User: An arginine in a loop of the target, a DUF35 domain-containing protein from Burkholderiaceae, lies against the heavy chain of this antibody Fv.

The target sequence: MAALTVFECAACGHREFPRPLLCPACGGMQFVAADAGRGRVEEVTALHRRSADGDELAWLATVLTGAGPRVIARLDDAPGQGAVVALRIDADGAIRAEPV

The starting antibody: VH: EVQLLESGGGLVQPGGSLRLSCAASGFTFSDYSMSWVRQAPGKGLEWVSSIDGRSDITYYADSVKGRFTISRDNSKNTLYLQMNSLRAEDTAVYYCARDLSSGRGYREGMDVWGQGTTVTVSS VL: QAVLTQPASLSASPGASASLTCTLRSGINVGDQSIYWYQQKPGSPPQYLLRYVSDFLKQQGSGVPSRFSGSKDASANAGILLISGLQSEDEADYYCMILHDGSTVFGGGTKLTVL

Computed backbone of the complex, before any changes:
């Protein structure tokens, strides 16, 4: 797991997540990383899964990053409304949020 | 004219508490992230804490986490730093700074700095 | 290993150029960073000089002369502050700064002497 970064257009500074093919503000194609910082949980959805070992419950949240863009992150436990979270990303691009 | 004015510094014993204030004027305070940065005598700059303008997300350096609390009162255009369990290594000039976000409210570098307020932690 | 490393001191002559380096720790690529630069004179708060990301994304601080400019040296993994046409008032401490992993991180500072 690595600290989350968002994408900043190297031409105009527009910030986006995930990386677009073209900057939606200026049409530029080059991006640099900007540290996402911490995030604030906005919308939350329970994800219910059934398995051979019983029911599993996970949470998906829309998280407003300190860098500006919103991301979708997974949490192990139900977050409080407006909770502040640390943001991590794995090699497959899955974003995880953890309480701070 | 953008202005930041810190207050609340002073002499305090180890384990004591102080509350710093930063009065802001000349800009829409609620649109900007704000930071505290300190400088020990003869030393470099050390970031202490930040608070985002839009999201009110708070950030702390590891050296102060759990002891210091940043907050803001947008109705009074004032940034605060509550400092508890003070240690000798907290002795520094504390600067209030506004982030460069151009009103977007997220963290960037700091563009306007106050004059600083001195905190001395000594027996 | 420090996140940002700056030489402690640098000297240069009036009218010459000074090149101040800010080297990032292994594992942090300078190409991925916004580099912020600050000037501090004795007894005064720091002043914002400039932000450098690329030649197309950069910002000069208010009132900062164009003889202050930023760049990056990818082979050295470093941000660079260039001060051309040095003047005696440029004698100061200079700090670089990045945002990294939720923190604001300053370099140790470089004392520039103009002789």
């Amino acid at each position: 797991m690595a600290a989350l970064t968002v994408f900043e257009c190297a031409a105009c500074g527009h910030r986006e997540f995930p990386r677009p093919l073209l900057c939606p503000a200026c049409g530029g194609m080059q991006f640099v990383a900007a540290d996402a910082g911490r995030g604030r949980v906005e919308e939350v959805t329970a994800l219910h899964r059934r398995s051979a070992d019983g029911d599993e419950l996970a949470w998906l949240a829309t998280v407003l990053t300190g860098a500006g863009p919103r991301v979708i992150a997974r949490l192990d436990d139900a977050p409080g409304q407006g909770a502040v979270v640390a943001l991590r990303i794995d090699a497959d691009g899955a974003i995880r949020a953890e309480p701070v | 004219e953008v202005q930041l004015l810190e207050s609340g510094g002073g002499l305090v014993q180890p384990g004591g508490s102080l509350r710093l204030s930063c009065a802001a004027s000349g800009f829409t305070f609620s649109d900007y992230s704000m930071s505290w940065v300190r400088q020990a005598p003869g030393k470099g700059l050390e970031w202490v804490s930040s608070i985002d303008g839009r999201s009110d997300i708070t950030y702390y350096a590891d050296s102060v986490k759990g002891r210091f609390t940043i907050s803001r009162d947008n109705s009074k255009n004032t940034l605060y730093l509550q400092m508890n369990s003070l240690r000798a290594e907290d002795t520094a000039v504390y600067y209030c700074a506004r982030d460069l976000s151009s009103g977007r409210g997220y963290r960037e570098g700091m563009d306007v700095w106050g004059q600083g307020t001195t905190v001395t932690v000594s027996s | 290993q420090a996140v940002l490393t700056q030489p402690a001191s640098l000297s240069a002559s009036p009218g010459a150029s000074a090149s101040l380096t800010c080297t990032l720790r292994s594992g942090i690529n300078v190409g991925d960073q916004s580099i912020y630069w600050y000037q501090q004179k004795p007894g005064s708060p720091p002043q914002y000089l400039l932000r450098y990301v690329s030649d197309f994304l950069k910002q000069q601080g208010s009132g900062v002369p164009s003889r202050f400019s930023g760049s990056k040296d990818a082979s050295a993994n470093a941000g660079i502050l260039l001060i051309s046409g040095l003047q005696s008032e440029d004698e100061a401490d200079y700090y670089c700064m990045i945002l990294h992993d939720g923190s604001t991180v300053f370099g140790g500072g470089t004392k520039l002497t103009v002789l």

How should I read the comparisons between mutants?

Model: Structures and binding changes alike come from a model's predictions, not from measurements. Each mutant is compared with the baseline, the best design so far. Numbering runs sequentially along each chain, with no antibody scheme, and your arginine is target Arg38.

User: Take heavy-chain R54G with Y59F, both in CDR-H2. Arg54 has no lasting target contact, while Tyr59 rests on target Gly37 and Arg38 and hydrogen-bonds to the latter's backbone. Keep or toss?

Model: Keep; predicted binding improves, and this becomes the baseline. Gly54 makes no steady contact either, and Phe59 retains the packing without the hydrogen bond. The pose shifts: heavy-chain Asp56 forms a salt bridge with target Arg40, heavy-chain Thr58 gains a backbone hydrogen bond to target Arg38, and heavy-chain Lys65 leaves that arginine's like charge. This resettling may explain the gain, but neither swap can take sole credit.

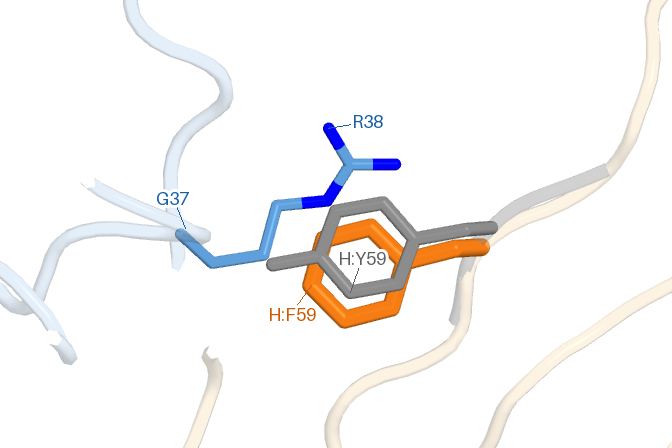
Heavy-chain Y59F by target Gly37 and Arg38, with the old binder laid onto the new pose, the old side chain gray, the new one orange and target residues blue. Each close-up shows one of several predicted models, with close polar atoms joined by dashes; some don't hold up in repeat predictions, and the text doesn't count them.

User: Light-chain Gly102, in CDR-L3, grazes target Ala3. Were the binder to carry G102A, how would it fare?

Model: Likely worse than the baseline. Alanine brushes target Ala3 and Asp35, but the hydrogen bonds from light-chain Asp101 to target Ala3 and from heavy-chain Thr58 to target Arg38 disappear. Even a methyl group may nudge this loop out of position.

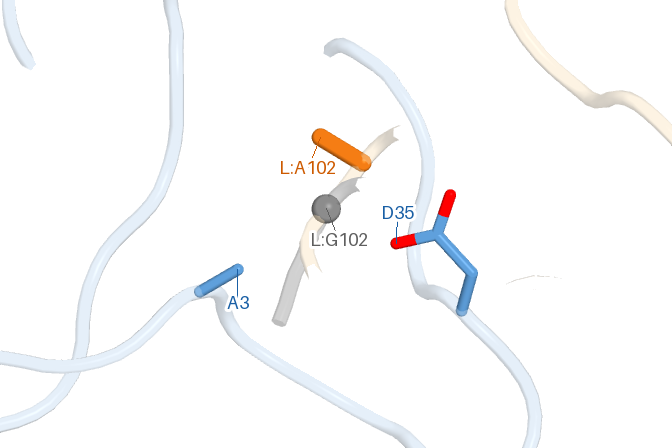
Light-chain G102A beside target Ala3 and Asp35.

User: Light-chain Asp101 hydrogen-bonds to the backbone of target Ala3 and pairs with target Arg88. True or false: D101M binds less tightly than the baseline.

Model: True, it is predicted to bind far less tightly. No reliable pose emerges, so the new contacts are unknown. Methionine lacks the carboxylate that made both interactions, which is the likely problem.

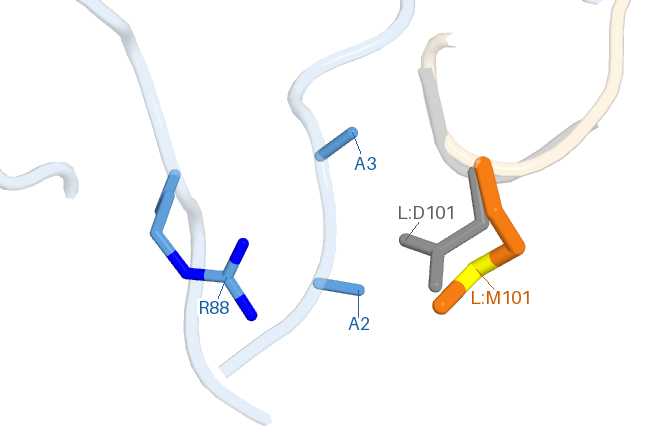
Light-chain D101M with target Ala2, Ala3 and Arg88.

User: Light-chain Arg51, a framework residue, forms a salt bridge with target Glu8. Good or bad for binding: R51Q?

Model: Bad, by a large predicted margin, and the antibody's placement becomes uncertain. Glutamine can hydrogen-bond but carries no charge, suggesting that this strand glutamate needs a positive partner.

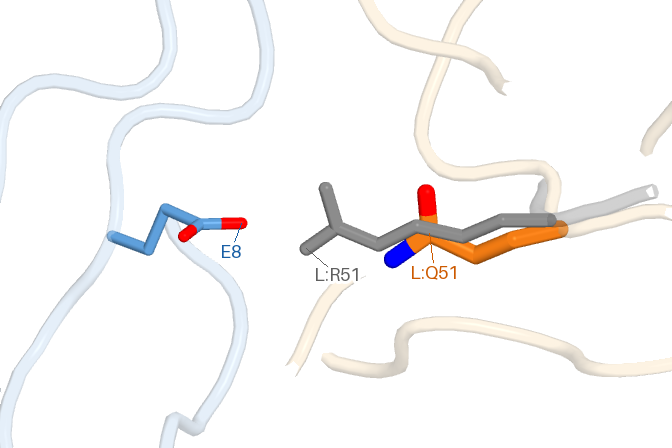
Light-chain R51Q with target Glu8.

User: In CDR-L2, light-chain Ser54 sits against target Ala10 and hydrogen-bonds to its backbone. Should S54T be avoided?

Model: Yes, predicted binding drops sharply, leaving no trustworthy pose. Threonine keeps the hydroxyl, but its extra methyl may crowd the target loop or turn that hydroxyl away from its partner.

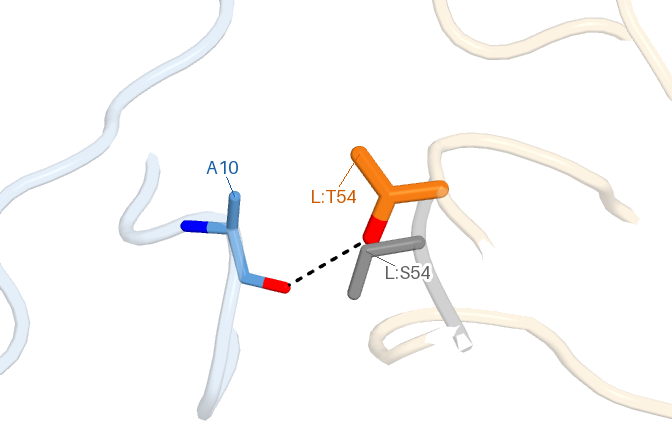
Light-chain S54T with target Ala10.

User: Light-chain Leu57 lies against target Ala10 and Gly13. Hypothetically, would L57I make binding worse or better?

Model: Much worse in the prediction, with no dependable pose to inspect. Isoleucine matches leucine in size but branches closer to the backbone, so shape probably matters here as well as hydrophobicity.

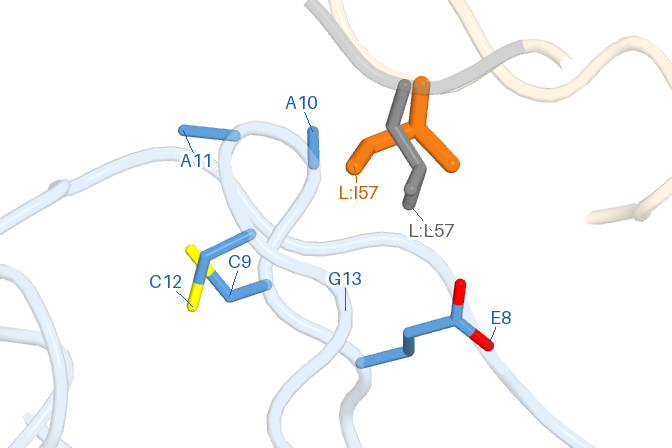
Light-chain L57I with the target stretch from Glu8 to Gly13.

User: Heavy-chain Thr58 makes a backbone hydrogen bond to target Arg38, and light-chain Leu99 just reaches target Asp35. Heavy-chain T58S with light-chain L99H: keep or toss?

Model: Toss; computed binding worsens greatly, and the complex cannot be placed with confidence. Serine could in principle keep a backbone bond, which casts some suspicion on the histidine, but the pair does not separate their effects.

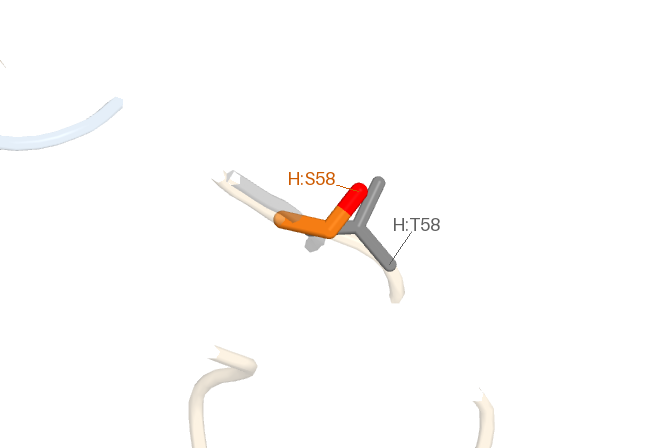
Heavy-chain T58S, with the mutant laid onto the earlier design's pose and no target residue close enough to draw.

User: Light-chain Arg51 pairs with target Glu8, and light-chain Phe56 covers target Ala11. How would a binder carrying both R51E and F56P fare?

Model: Likely far worse than the baseline. The pose is unresolved, but glutamate would presumably repel target Glu8, consistent with R51Q's loss of the positive charge. Proline also removes an aromatic surface and restricts the backbone, so either swap could contribute.

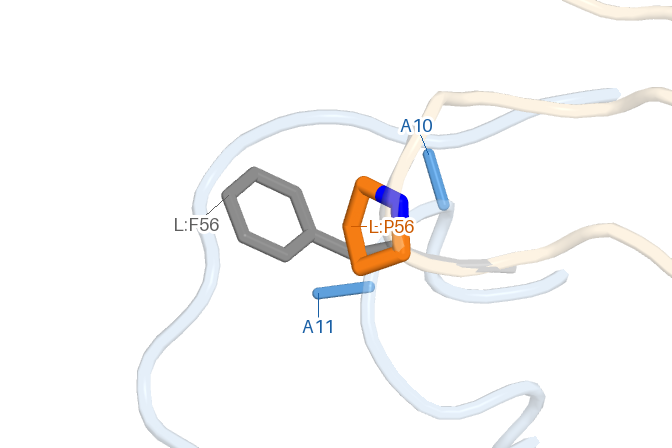
Light-chain F56P near target Ala10 and Ala11, with the mutant laid onto the earlier design's pose.

User: Heavy-chain Arg104, in CDR-H3, only skims target Gly66. True or false: R104G binds less tightly than the baseline.

Model: False; it is predicted to bind more tightly, and R104G joins the baseline. Glycine still only skims target Gly66, but heavy-chain Arg107 gains a backbone hydrogen bond to target Asp35. Trading a long, little-used side chain for flexibility may let the loop settle more favorably.

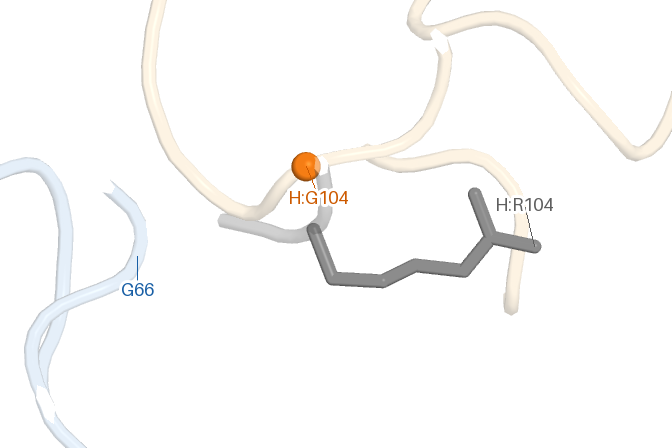
Heavy-chain R104G beside target Gly66.

User: In CDR-L1, light-chain Gly31 lightly touches target Phe31 and Val32, as light-chain Ser34 does target Glu8 and Val32. Good or bad: G31A with S34T?

Model: Bad for predicted binding. Both positions keep their faint contacts, but the salt bridge from light-chain Arg51 to target Glu8 is lost. Added bulk at either position may disturb that charge pair.

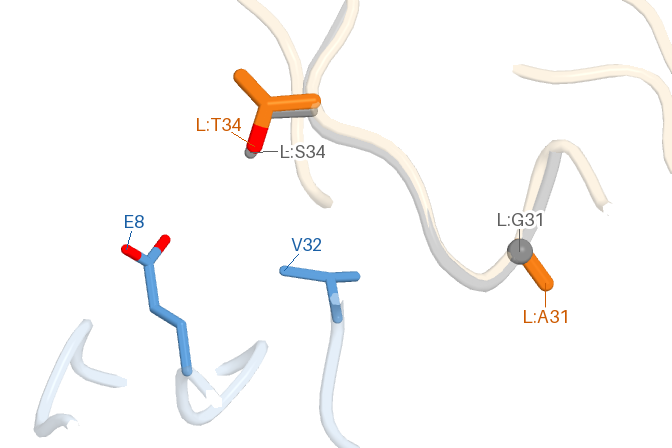
Light-chain S34T and G31A near target Glu8 and Val32.

User: Heavy-chain Ile57 leans on target Arg38 and Val84. Should I57A be avoided?

Model: No, it boosts predicted binding and is carried into the baseline. Alanine stays against target Arg38 and gives up Val84, with nothing gained elsewhere. The contacts do not explain the improvement.

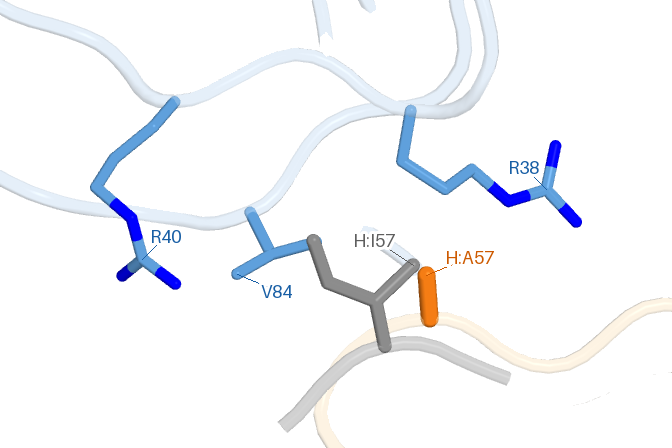
Heavy-chain I57A with target Arg38, Arg40 and Val84.

User: Heavy-chain Glu108 forms a salt bridge with target Arg15, and light-chain Asp101 still bonds to the backbone of target Ala3. Would E108K with D101I make binding worse or better?

Model: Far worse, as modelled, and no convincing pose remains. Lysine would face a like charge, while isoleucine's side chain cannot hydrogen-bond. Both are plausible causes.

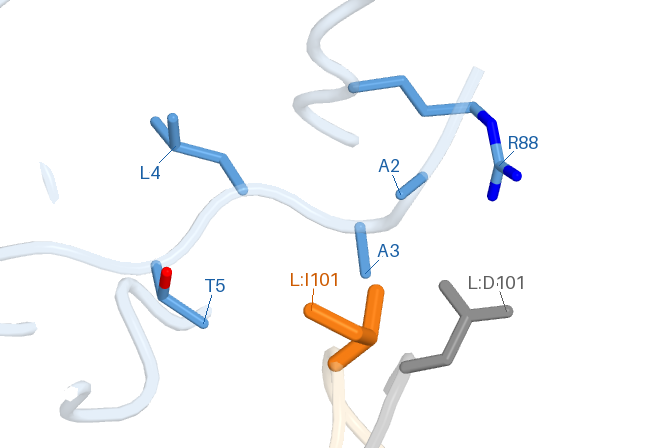
Light-chain D101I near target Ala2, Ala3, Leu4, Thr5 and Arg88, with the mutant laid onto the earlier design's pose.

User: Heavy-chain E108Q changes that same partner of target Arg15, and light-chain G102Y replaces the glycine grazing target Ala3. Keep or toss the pair?

Model: Toss; expected binding falls steeply. Heavy-chain Gln108 has no stable contact. Light-chain Tyr102 lies against target Ala3, Asp35 and Gly37 and hydrogen-bonds to the backbones of target Gly37 and Leu87. However, heavy-chain Asp56 loses its salt bridge to target Arg40, and heavy-chain Arg107 its backbone bond to target Asp35. The tyrosine's new contacts apparently cannot make up for these losses.

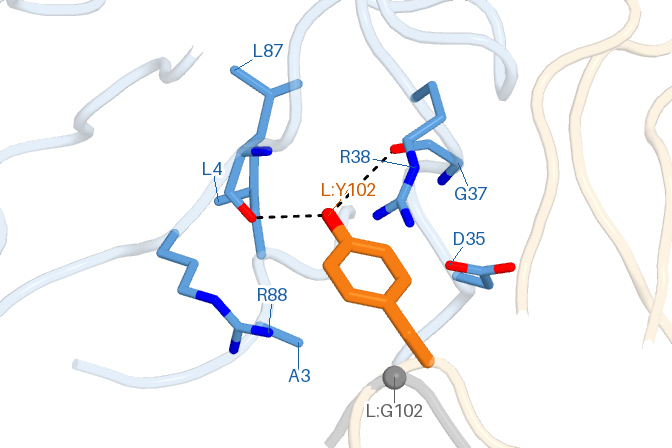
Light-chain G102Y among target Ala3, Asp35, Gly37 and Leu87.

User: Return to light-chain Leu57, against target Ala10 and Gly13. Were the binder to carry L57V, how would it fare?

Model: Likely much worse than the baseline. Valine touches target Ala10, Ala11, Cys12 and Gly13, yet light-chain Asp101 loses its bond to target Ala3. As with isoleucine, branching near the backbone may change how the light chain sits.

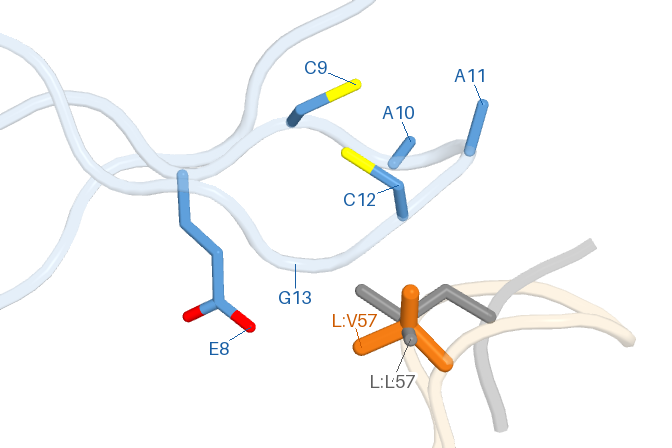
Light-chain L57V alongside target residues Glu8 through Gly13.

User: Heavy-chain Gly105 brushes target Gly37, Arg38 and Gly66, and light-chain Asp101 holds the backbone of target Ala3. True or false: G105S with D101V binds less tightly than the baseline.

Model: True, far less tightly by prediction, and the pose is too uncertain to read. Valine is another hydrophobic replacement for that aspartate, which could be enough to explain the drop. The serine's own effect is unknown.

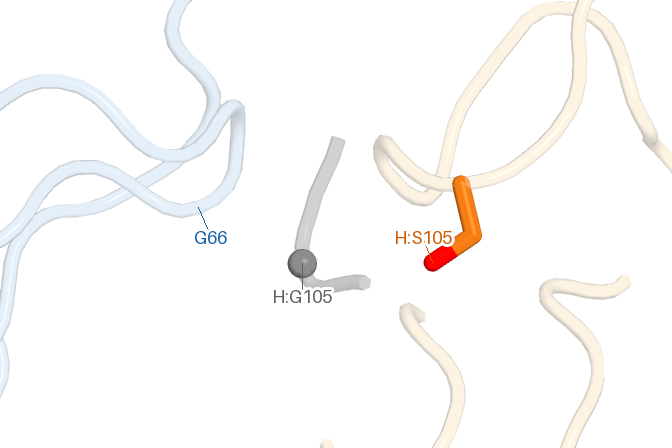
Heavy-chain G105S near target Gly66, with the mutant laid onto the earlier design's pose.

User: Heavy-chain Phe59 rests on target Gly37 and Arg38. Good or bad for binding: F59I?

Model: Neither good nor bad in the prediction, so the baseline stands. Isoleucine only just reaches target Arg38, while light-chain Leu57 picks up contact with target Glu8. The aromatic ring appears dispensable.

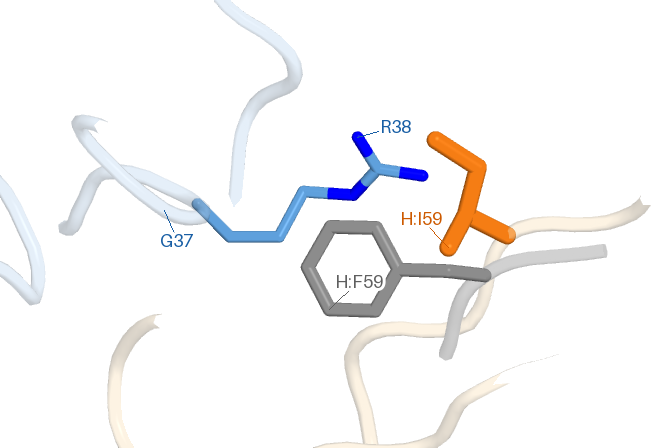
Heavy-chain F59I beside target Gly37 and Arg38.

User: Heavy-chain Gly53 has no steady target contact, and heavy-chain Phe59 still lies on target Gly37 and Arg38. Should G53A with F59Y be avoided?

Model: Not necessarily; the pair is predicted to be neutral, and the baseline is unchanged. Tyrosine contacts target Arg38 and regains the hydrogen bond to its backbone, while heavy-chain Asp56 loses its salt bridge with target Arg40. The gain and loss may cancel.

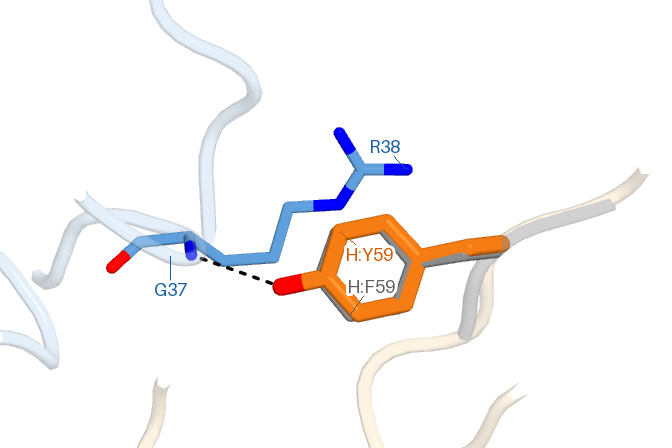
Heavy-chain F59Y beside target Gly37 and Arg38.

User: Which design comes out best overall?

Model: The one carrying heavy-chain R54G, I57A, Y59F and R104G, with the light chain unchanged. It is predicted to bind far better than the start, and its interface is modelled with confidence.

Its sequence: VH: EVQLLESGGGLVQPGGSLRLSCAASGFTFSDYSMSWVRQAPGKGLEWVSSIDGGSDATFYADSVKGRFTISRDNSKNTLYLQMNSLRAEDTAVYYCARDLSSGGGYREGMDVWGQGTTVTVSS VL: QAVLTQPASLSASPGASASLTCTLRSGINVGDQSIYWYQQKPGSPPQYLLRYVSDFLKQQGSGVPSRFSGSKDASANAGILLISGLQSEDEADYYCMILHDGSTVFGGGTKLTVL

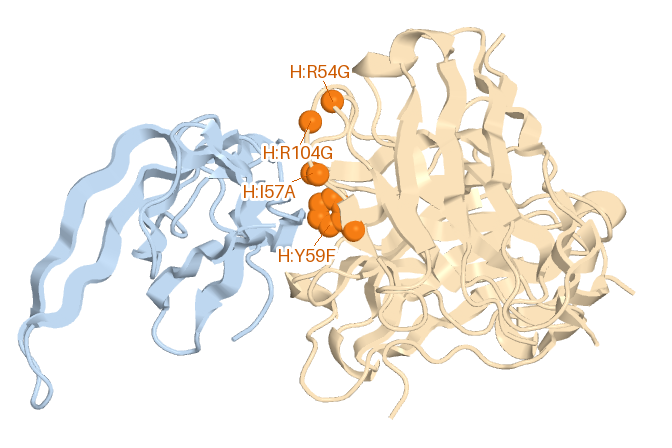
The whole final complex, with the target pale blue, the binder pale orange and side chains that differ from the start as orange spheres.

User: What does this target want from a binder?

Model: The predictions favor opposite charges facing the target's strands: light-chain Arg51 for target Glu8, heavy-chain Glu108 for target Arg15, and heavy-chain Asp56 for target Arg40. The evidence is clearest for Arg51, since Glu108 changes only alongside other swaps and the Asp56 bridge is lost in one neutral mutant.

On the light chain, they favor a precise fit. Small, polar Ser54, aromatic Phe56 and aliphatic Leu57 meet the target stretch from Ala10 to Gly13, while light-chain Asp101, with glycine beside it, bonds to the backbone of target Ala3.

On the heavy chain, they favor small residues at 57 and 104, while 59 accepts phenylalanine, isoleucine and apparently tyrosine. Heavy-chain residues 57 to 59 hold target Arg38. Heavy-chain Tyr106 and Arg107 engage target Arg15 and Asp35 in the final model, though no swap tests either.

The predictions argue against neutralizing or reversing the charges facing target Glu8 and Arg15. On the light chain, they also disfavor branching near the backbone at 54 or 57, hydrophobic residues at 101, and added bulk at 102.